# Substitutions in a minibinder for dCTP deaminase

The target is a bacterial dCTP deaminase.

Target sequence: MSDQKYLLNVLENIIHEKTQFPDTDNIAYLTVSKIGKITEPGALDFGGSEYNAADIKWLEAKKHSDEDKYGWWDLNEDMYLVEYNEKVQLDETSRVLIQLWTKALKAGISHPTLVITESRDPLQILVTVSKAGIDIKENARLSEIRMI

Starting binder: SLSEAEKEAYYALMRQLRILIAFIRELERGEDTSERIKQAIAEGKRLKKYFLDKFVGGEYSLELAEQVKEQSKAIAKKYGVEKEFAEAEAKIN

All structures and outcomes here come from computation, not from laboratory measurement.

## The edge near target Asp23

The first mutant, Leu2→Lys with Tyr10→Leu and Tyr60→Trp, should bind about as avidly as the starting design. Lys2 gives up packing on target Thr24 for a salt bridge to target Asp23. Leu10 moves from Asp23 to Thr24, joined by Trp60, whose predecessor only grazes target Lys5. Losses at binder Arg15 and Arg25 may offset these gains. The starting design remains the incumbent.

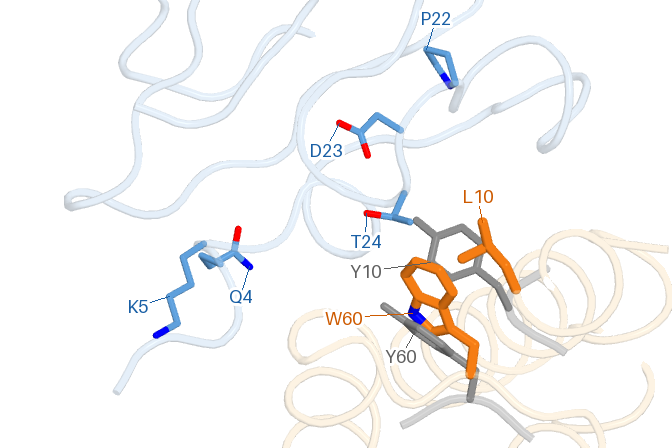
Tyr10→Leu and Tyr60→Trp near target Lys5, Asp23 and Thr24, with old side chains gray, new ones orange and target residues blue. Only one of the repeated predictions is pictured each time, with dashes for its possible hydrogen bonds; the text counts only contacts that most of the models share.

## The arginines of helix 1 and the second helix

With Arg25→Ile and Leu52→Val, predicted affinity falls sharply. No reliable complex emerges, so only the old contacts offer clues. Arg25 hydrogen-bonds to the backbone of target Asn9 and Leu11 and forms a salt bridge with target Glu12, which isoleucine cannot do. On helix 2, the shorter valine may not reach target Tyr6 as Leu52 does.

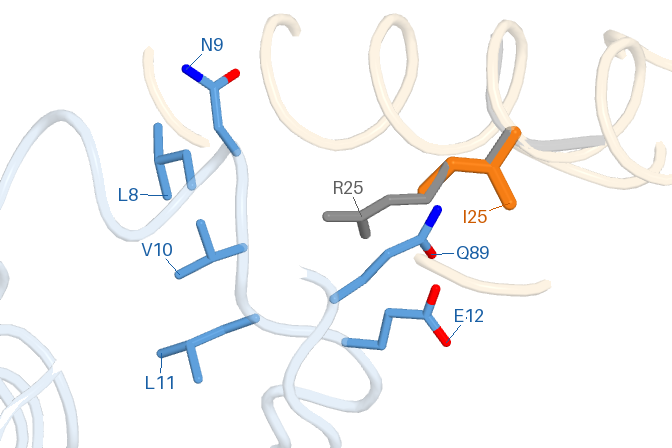
Arg25→Ile overlaid on the incumbent's pose, near target Asn9, Leu11 and Glu12.

Arg18→Tyr with Arg25→Met rates as a heavy loss for modelled binding. The mutant finds no convincing position on the target. In the incumbent, Arg18 lies against target Leu8, Ile14 and Glu17, bonding to the Ile14 backbone and the Glu17 carboxylate. Replacing both arginines removes positive charge opposite target Glu12 and Glu17, a plausible cause.

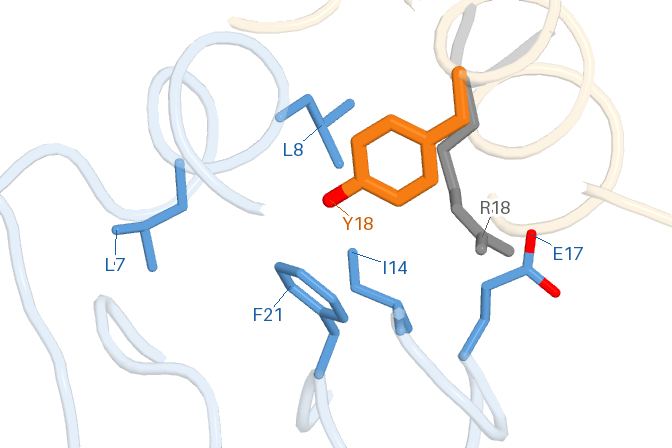
Arg18→Tyr overlaid on the incumbent's pose, near target Leu8, Ile14 and Glu17.

A binder carrying Leu2→Gln, Arg18→Ile and Leu52→Pro should bind far less avidly than the incumbent. Its placement is uncertain. Besides removing the polar bonds of Arg18 and altering the residue against target Thr24, it puts proline where helix 2 meets target Tyr6. Proline lacks a backbone NH and may distort that helix.

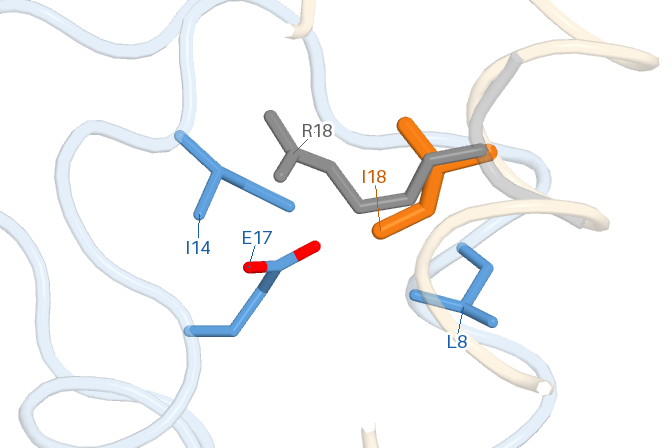
Arg18→Ile overlaid on the incumbent's pose, beside target Leu8, Ile14 and Glu17.

For Glu26→Lys with Tyr60→Asp, computed affinity is greatly diminished. No dependable binding mode appears, and the old contacts do not explain why: Glu26, on helix 1, has no lasting partner, and the loop residue Tyr60 only brushes target Lys5.

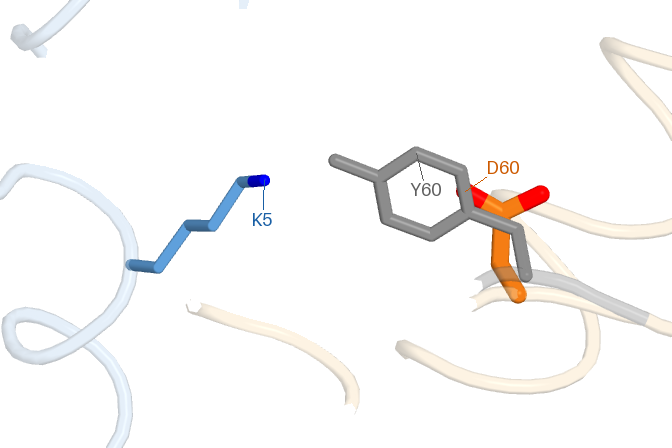
Tyr60→Asp overlaid on the incumbent's pose, near target Lys5.

Arg15→Lys, Arg18→Ile and Asp53→Gly together count as neutral for predicted binding. Lys15 still touches target Glu17 and Ile18 preserves the packing on target Leu8, Ile14 and Glu17, but their polar bonds disappear. Gly53 drops a faint contact with target Tyr6.

The binder shifts, gaining a hydrogen bond from its Tyr10 to target Gln4 and packing on target Phe21 and Asn9, while Arg25 and Lys48 lose hydrogen bonds. Ile18 can therefore be tolerated, which casts suspicion on its companions in the proline mutant. The incumbent is unchanged.

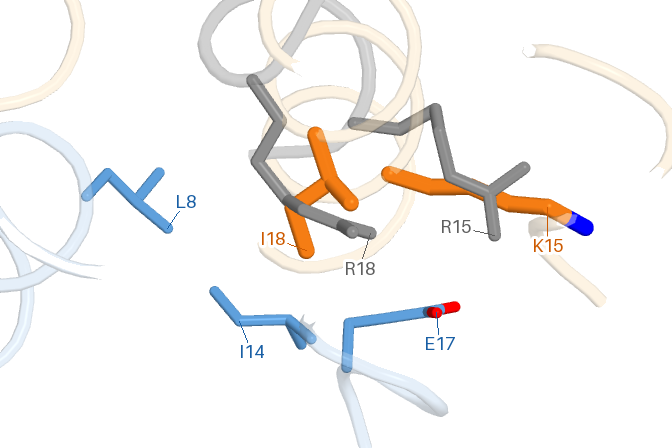
Arg18→Ile and Arg15→Lys beside target Leu8, Ile14 and Glu17.

## Position 10 and the periphery

The mutant with Tyr10→Phe and Phe51→Tyr should bind far more avidly than the incumbent. Phe10, on helix 1, keeps the contact with target Asp23 and adds target Lys5, while position 51 on helix 2 stays clear of the target. Binder Val56 gains target Asp3, although Leu17 and Phe55 leave target Leu8. A ring without its hydroxyl may settle more easily at this edge, but neither substitution is tested alone. This mutant becomes the incumbent.

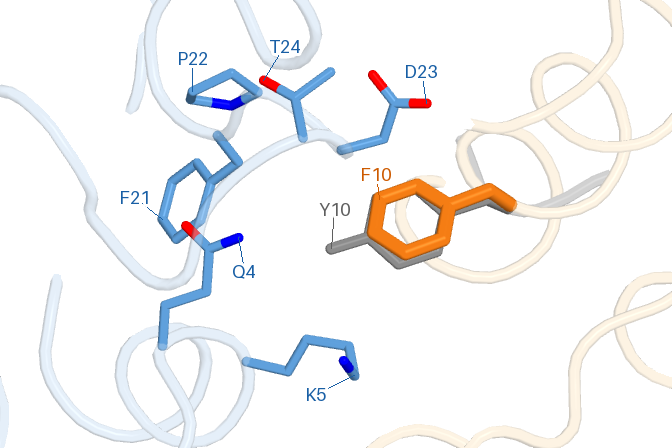
Tyr10→Phe among target Lys5, Phe21, Asp23 and Thr24.

With Glu26→Val, Glu31→Lys and Lys73→Arg, predicted affinity is retained. These positions, in helix 1, the following loop and helix 3, make no persistent target contact before or after. Binder Arg25 stops packing on target Glu12 at no evident cost, and the substitutions are not adopted.

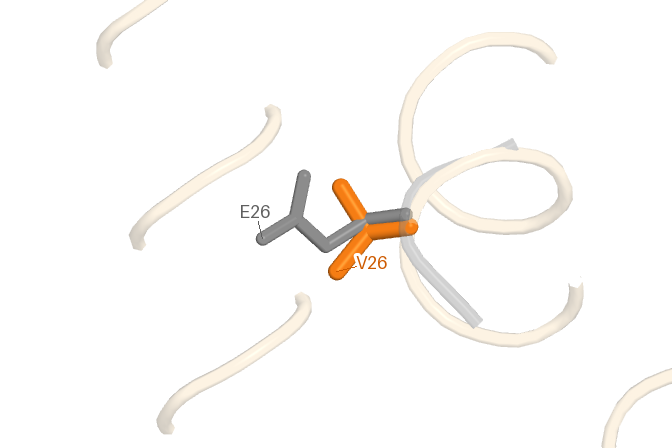
Glu26→Val, with no target residue close enough to draw.

Glu26→Val, Asp53→Glu and Lys73→Arg rate as a clear gain for modelled binding. Asp53 hydrogen-bonds to target Tyr6 in the incumbent, yet none of the new side chains steadily touches the target. Elsewhere, binder Tyr11 gains target Phe21 and Leu17 regains target Leu8, while Phe10 leaves target Lys5 and Arg25 packs less on target Glu12.

The effect seems indirect. Comparison with the previous mutant points to Glu53, though keeping Glu31 could also matter. All three substitutions pass into the new incumbent.

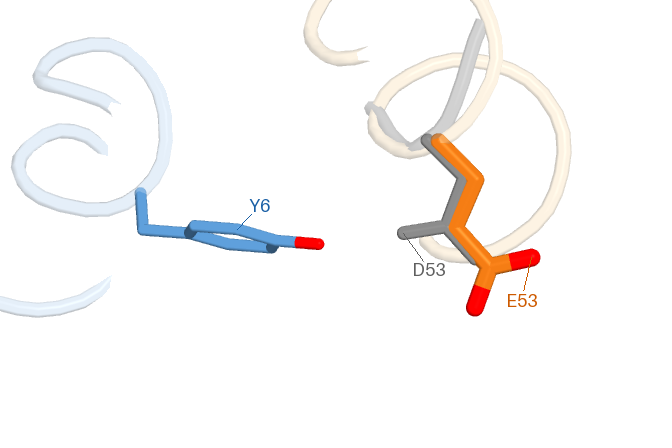
Asp53→Glu beside target Tyr6.

## Around target Leu8, Glu12 and Tyr6

The binder with Phe10→Leu and Ile21→Leu should bind far less avidly than the incumbent. Leu10 scarcely reaches target Asp23, where the ring rests. Leu21 still meets target Leu8, but binder Arg25 loses its bond to target Leu11, and Lys48 and Leu52 lose packing on target Asn9 and Lys5. Since the first mutant tolerates Leu10, the cost may depend on context or on the altered branching at position 21.

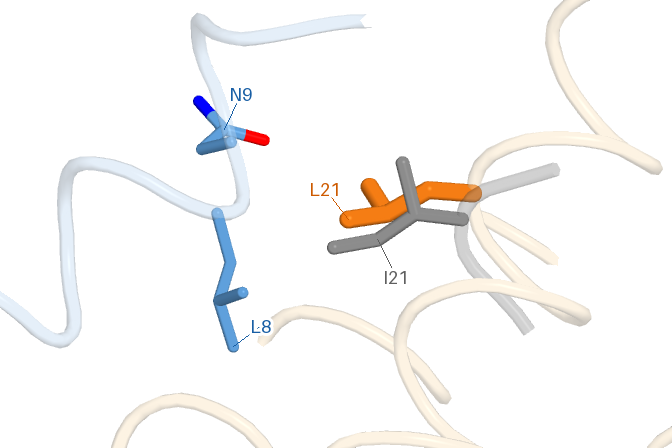
Ile21→Leu beside target Leu8 and Asn9.

Predicted affinity drops steeply with Arg18→Lys, Arg25→Ile and Arg29→Thr. No credible complex is found. Lysine keeps the charge facing target Glu17 but lacks arginine's forked hydrogen-bonding group. Ile25 cannot bond to the target backbone, and Thr29 cannot form the salt bridge to target Glu12. Polar anchoring is probably weakened all along helix 1.

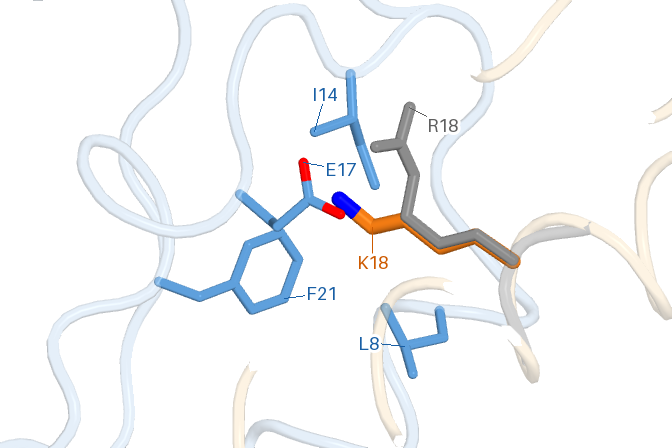
Arg18→Lys overlaid on the incumbent's pose, near target Ile14 and Glu17.

Arg29→Lys, Val56→Ile and Lys83→Ala count as a clear loss for computed binding. Lys29 maintains the salt bridge to target Glu12, Ile56 still touches target Asp3, Lys5 and Tyr6, and position 83 on helix 4 remains outside the interface. However, binder Leu17 loses target Leu8 and Leu52 loses target Tyr6. The bulkier Ile56 may nudge its neighbors away.

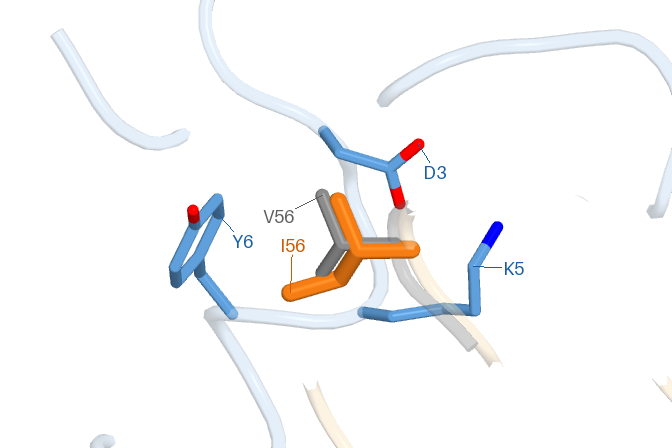
Val56→Ile against target Asp3, Lys5 and Tyr6.

## The surface from target Lys5 to Asp23

A mutant with Lys7→Val and Phe10→Ile should bind much less avidly than the incumbent. It has no well-defined placement. Both original residues pack on target Asp23, and the replacements are shorter and β-branched. They may fail to reach it, or destabilize the start of helix 1.

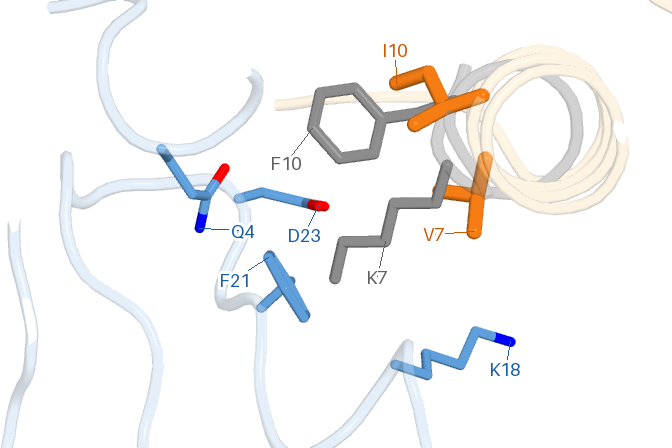
Phe10→Ile and Lys7→Val near target Phe21 and Asp23.

For Lys7→Leu, Arg15→Asn and Arg18→Asn, expected affinity is sharply diminished. No trustworthy complex forms in the model. Both salt bridges to target Glu17 are removed, along with the positive charge beside target Asp23. The tolerated Lys15 and Ile18 pairing also lacks those bridges but keeps nonpolar packing, which small, polar asparagines probably cannot supply.

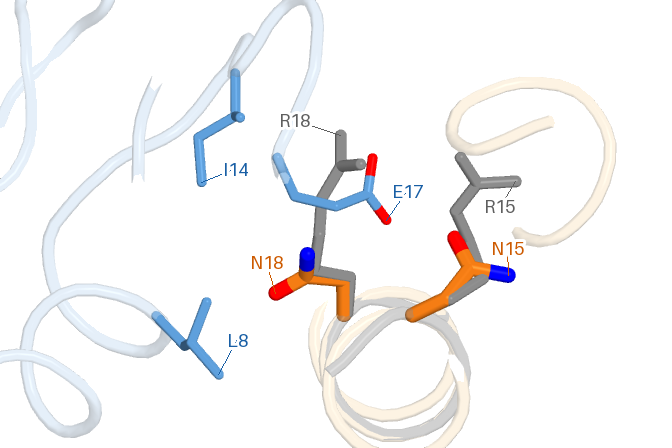
Arg18→Asn and Arg15→Asn overlaid on the incumbent's pose, near target Ile14 and Glu17.

Arg18→Tyr with Phe55→Asn rates as a severe loss for predicted binding. The binder's position is again unresolved. Tyrosine cannot reproduce the salt bridge to target Glu17, and Asn55 removes the ring that helix 2 rests on target Lys5. Both Tyr18 mutants fare badly, suggesting a poor fit for that ring, though each carries another change.

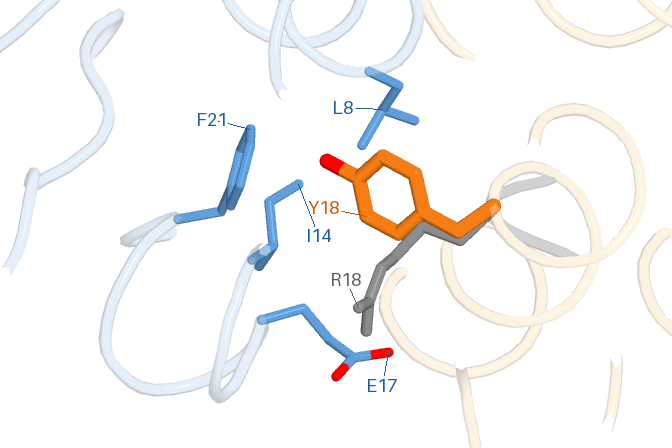
Arg18→Tyr overlaid on the incumbent's pose, beside target Ile14, Glu17 and Phe21.

The binder with Glu4→Asp, Lys7→Glu and Tyr11→Phe should bind far less avidly than the incumbent. Asp4 loses a marginal contact with target Lys18. Glu7 only grazes that lysine and leaves target Asp23, perhaps repelled by its like charge. Phe11 still packs on target Glu17 and Lys18 but, lacking the hydroxyl, loses the hydrogen bonds to the backbone of target Phe21 and Asp23. Binder Leu2 and Phe10 also leave Asp23, and new contacts with target Lys5 evidently do not compensate.

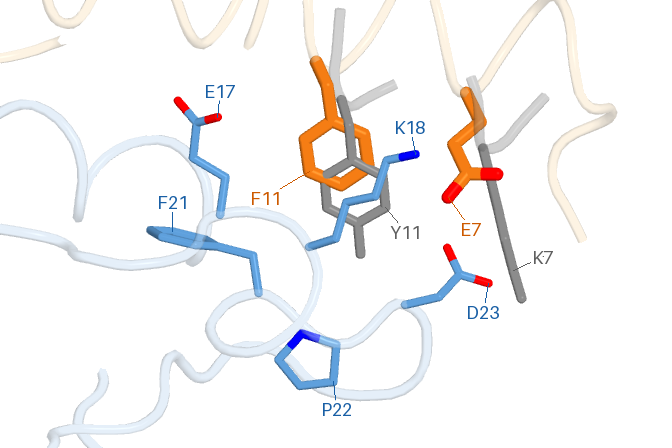
Tyr11→Phe and Lys7→Glu near target Glu17, Lys18, Phe21 and Asp23.

## What the target asks of a binder

The best design carries Tyr10→Phe, Glu26→Val, Phe51→Tyr, Asp53→Glu and Lys73→Arg. It is predicted to bind far better than the start, with a confidently modelled interface.

Final binder: SLSEAEKEAFYALMRQLRILIAFIRVLERGEDTSERIKQAIAEGKRLKKYYLEKFVGGEYSLELAEQVKEQSRAIAKKYGVEKEFAEAEAKIN

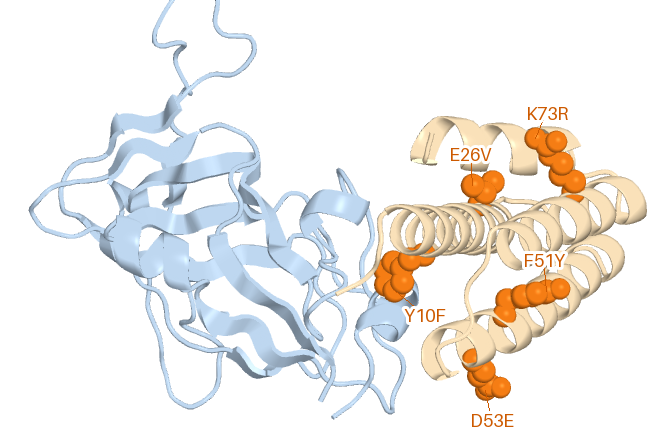
The final complex, with the target pale blue, the binder pale orange and side chains that differ from the start as orange spheres.

The predictions favor a first helix that combines nonpolar packing with long, basic side chains, although no substitution is tested singly. Around target Asp23, they favor binder Lys7, a phenylalanine at position 10 and a tyrosine at position 11, whose hydroxyl can reach the target backbone. Binder Met14, Leu17 and Ile21 provide a hydrophobic surface for target Leu8.

Arginines at binder positions 15 and 18 suit target Glu17, though lysine and isoleucine are tolerated there together. Arg25 engages the backbone of target Asn9 and Leu11, and every mutant replacing it fares badly. Arg29 pairs with target Glu12. On helix 2, Lys48 bonds to target Asn9, while Leu52, Phe55 and Val56 cover the patch formed by target Asp3, Lys5 and Tyr6.

The predictions argue against removing several basic residues at once, placing an acid beside target Asp23, putting tyrosine or asparagine at position 18, or introducing proline into helix 2. Even conservative exchanges at positions 11, 21 and 56 call for caution.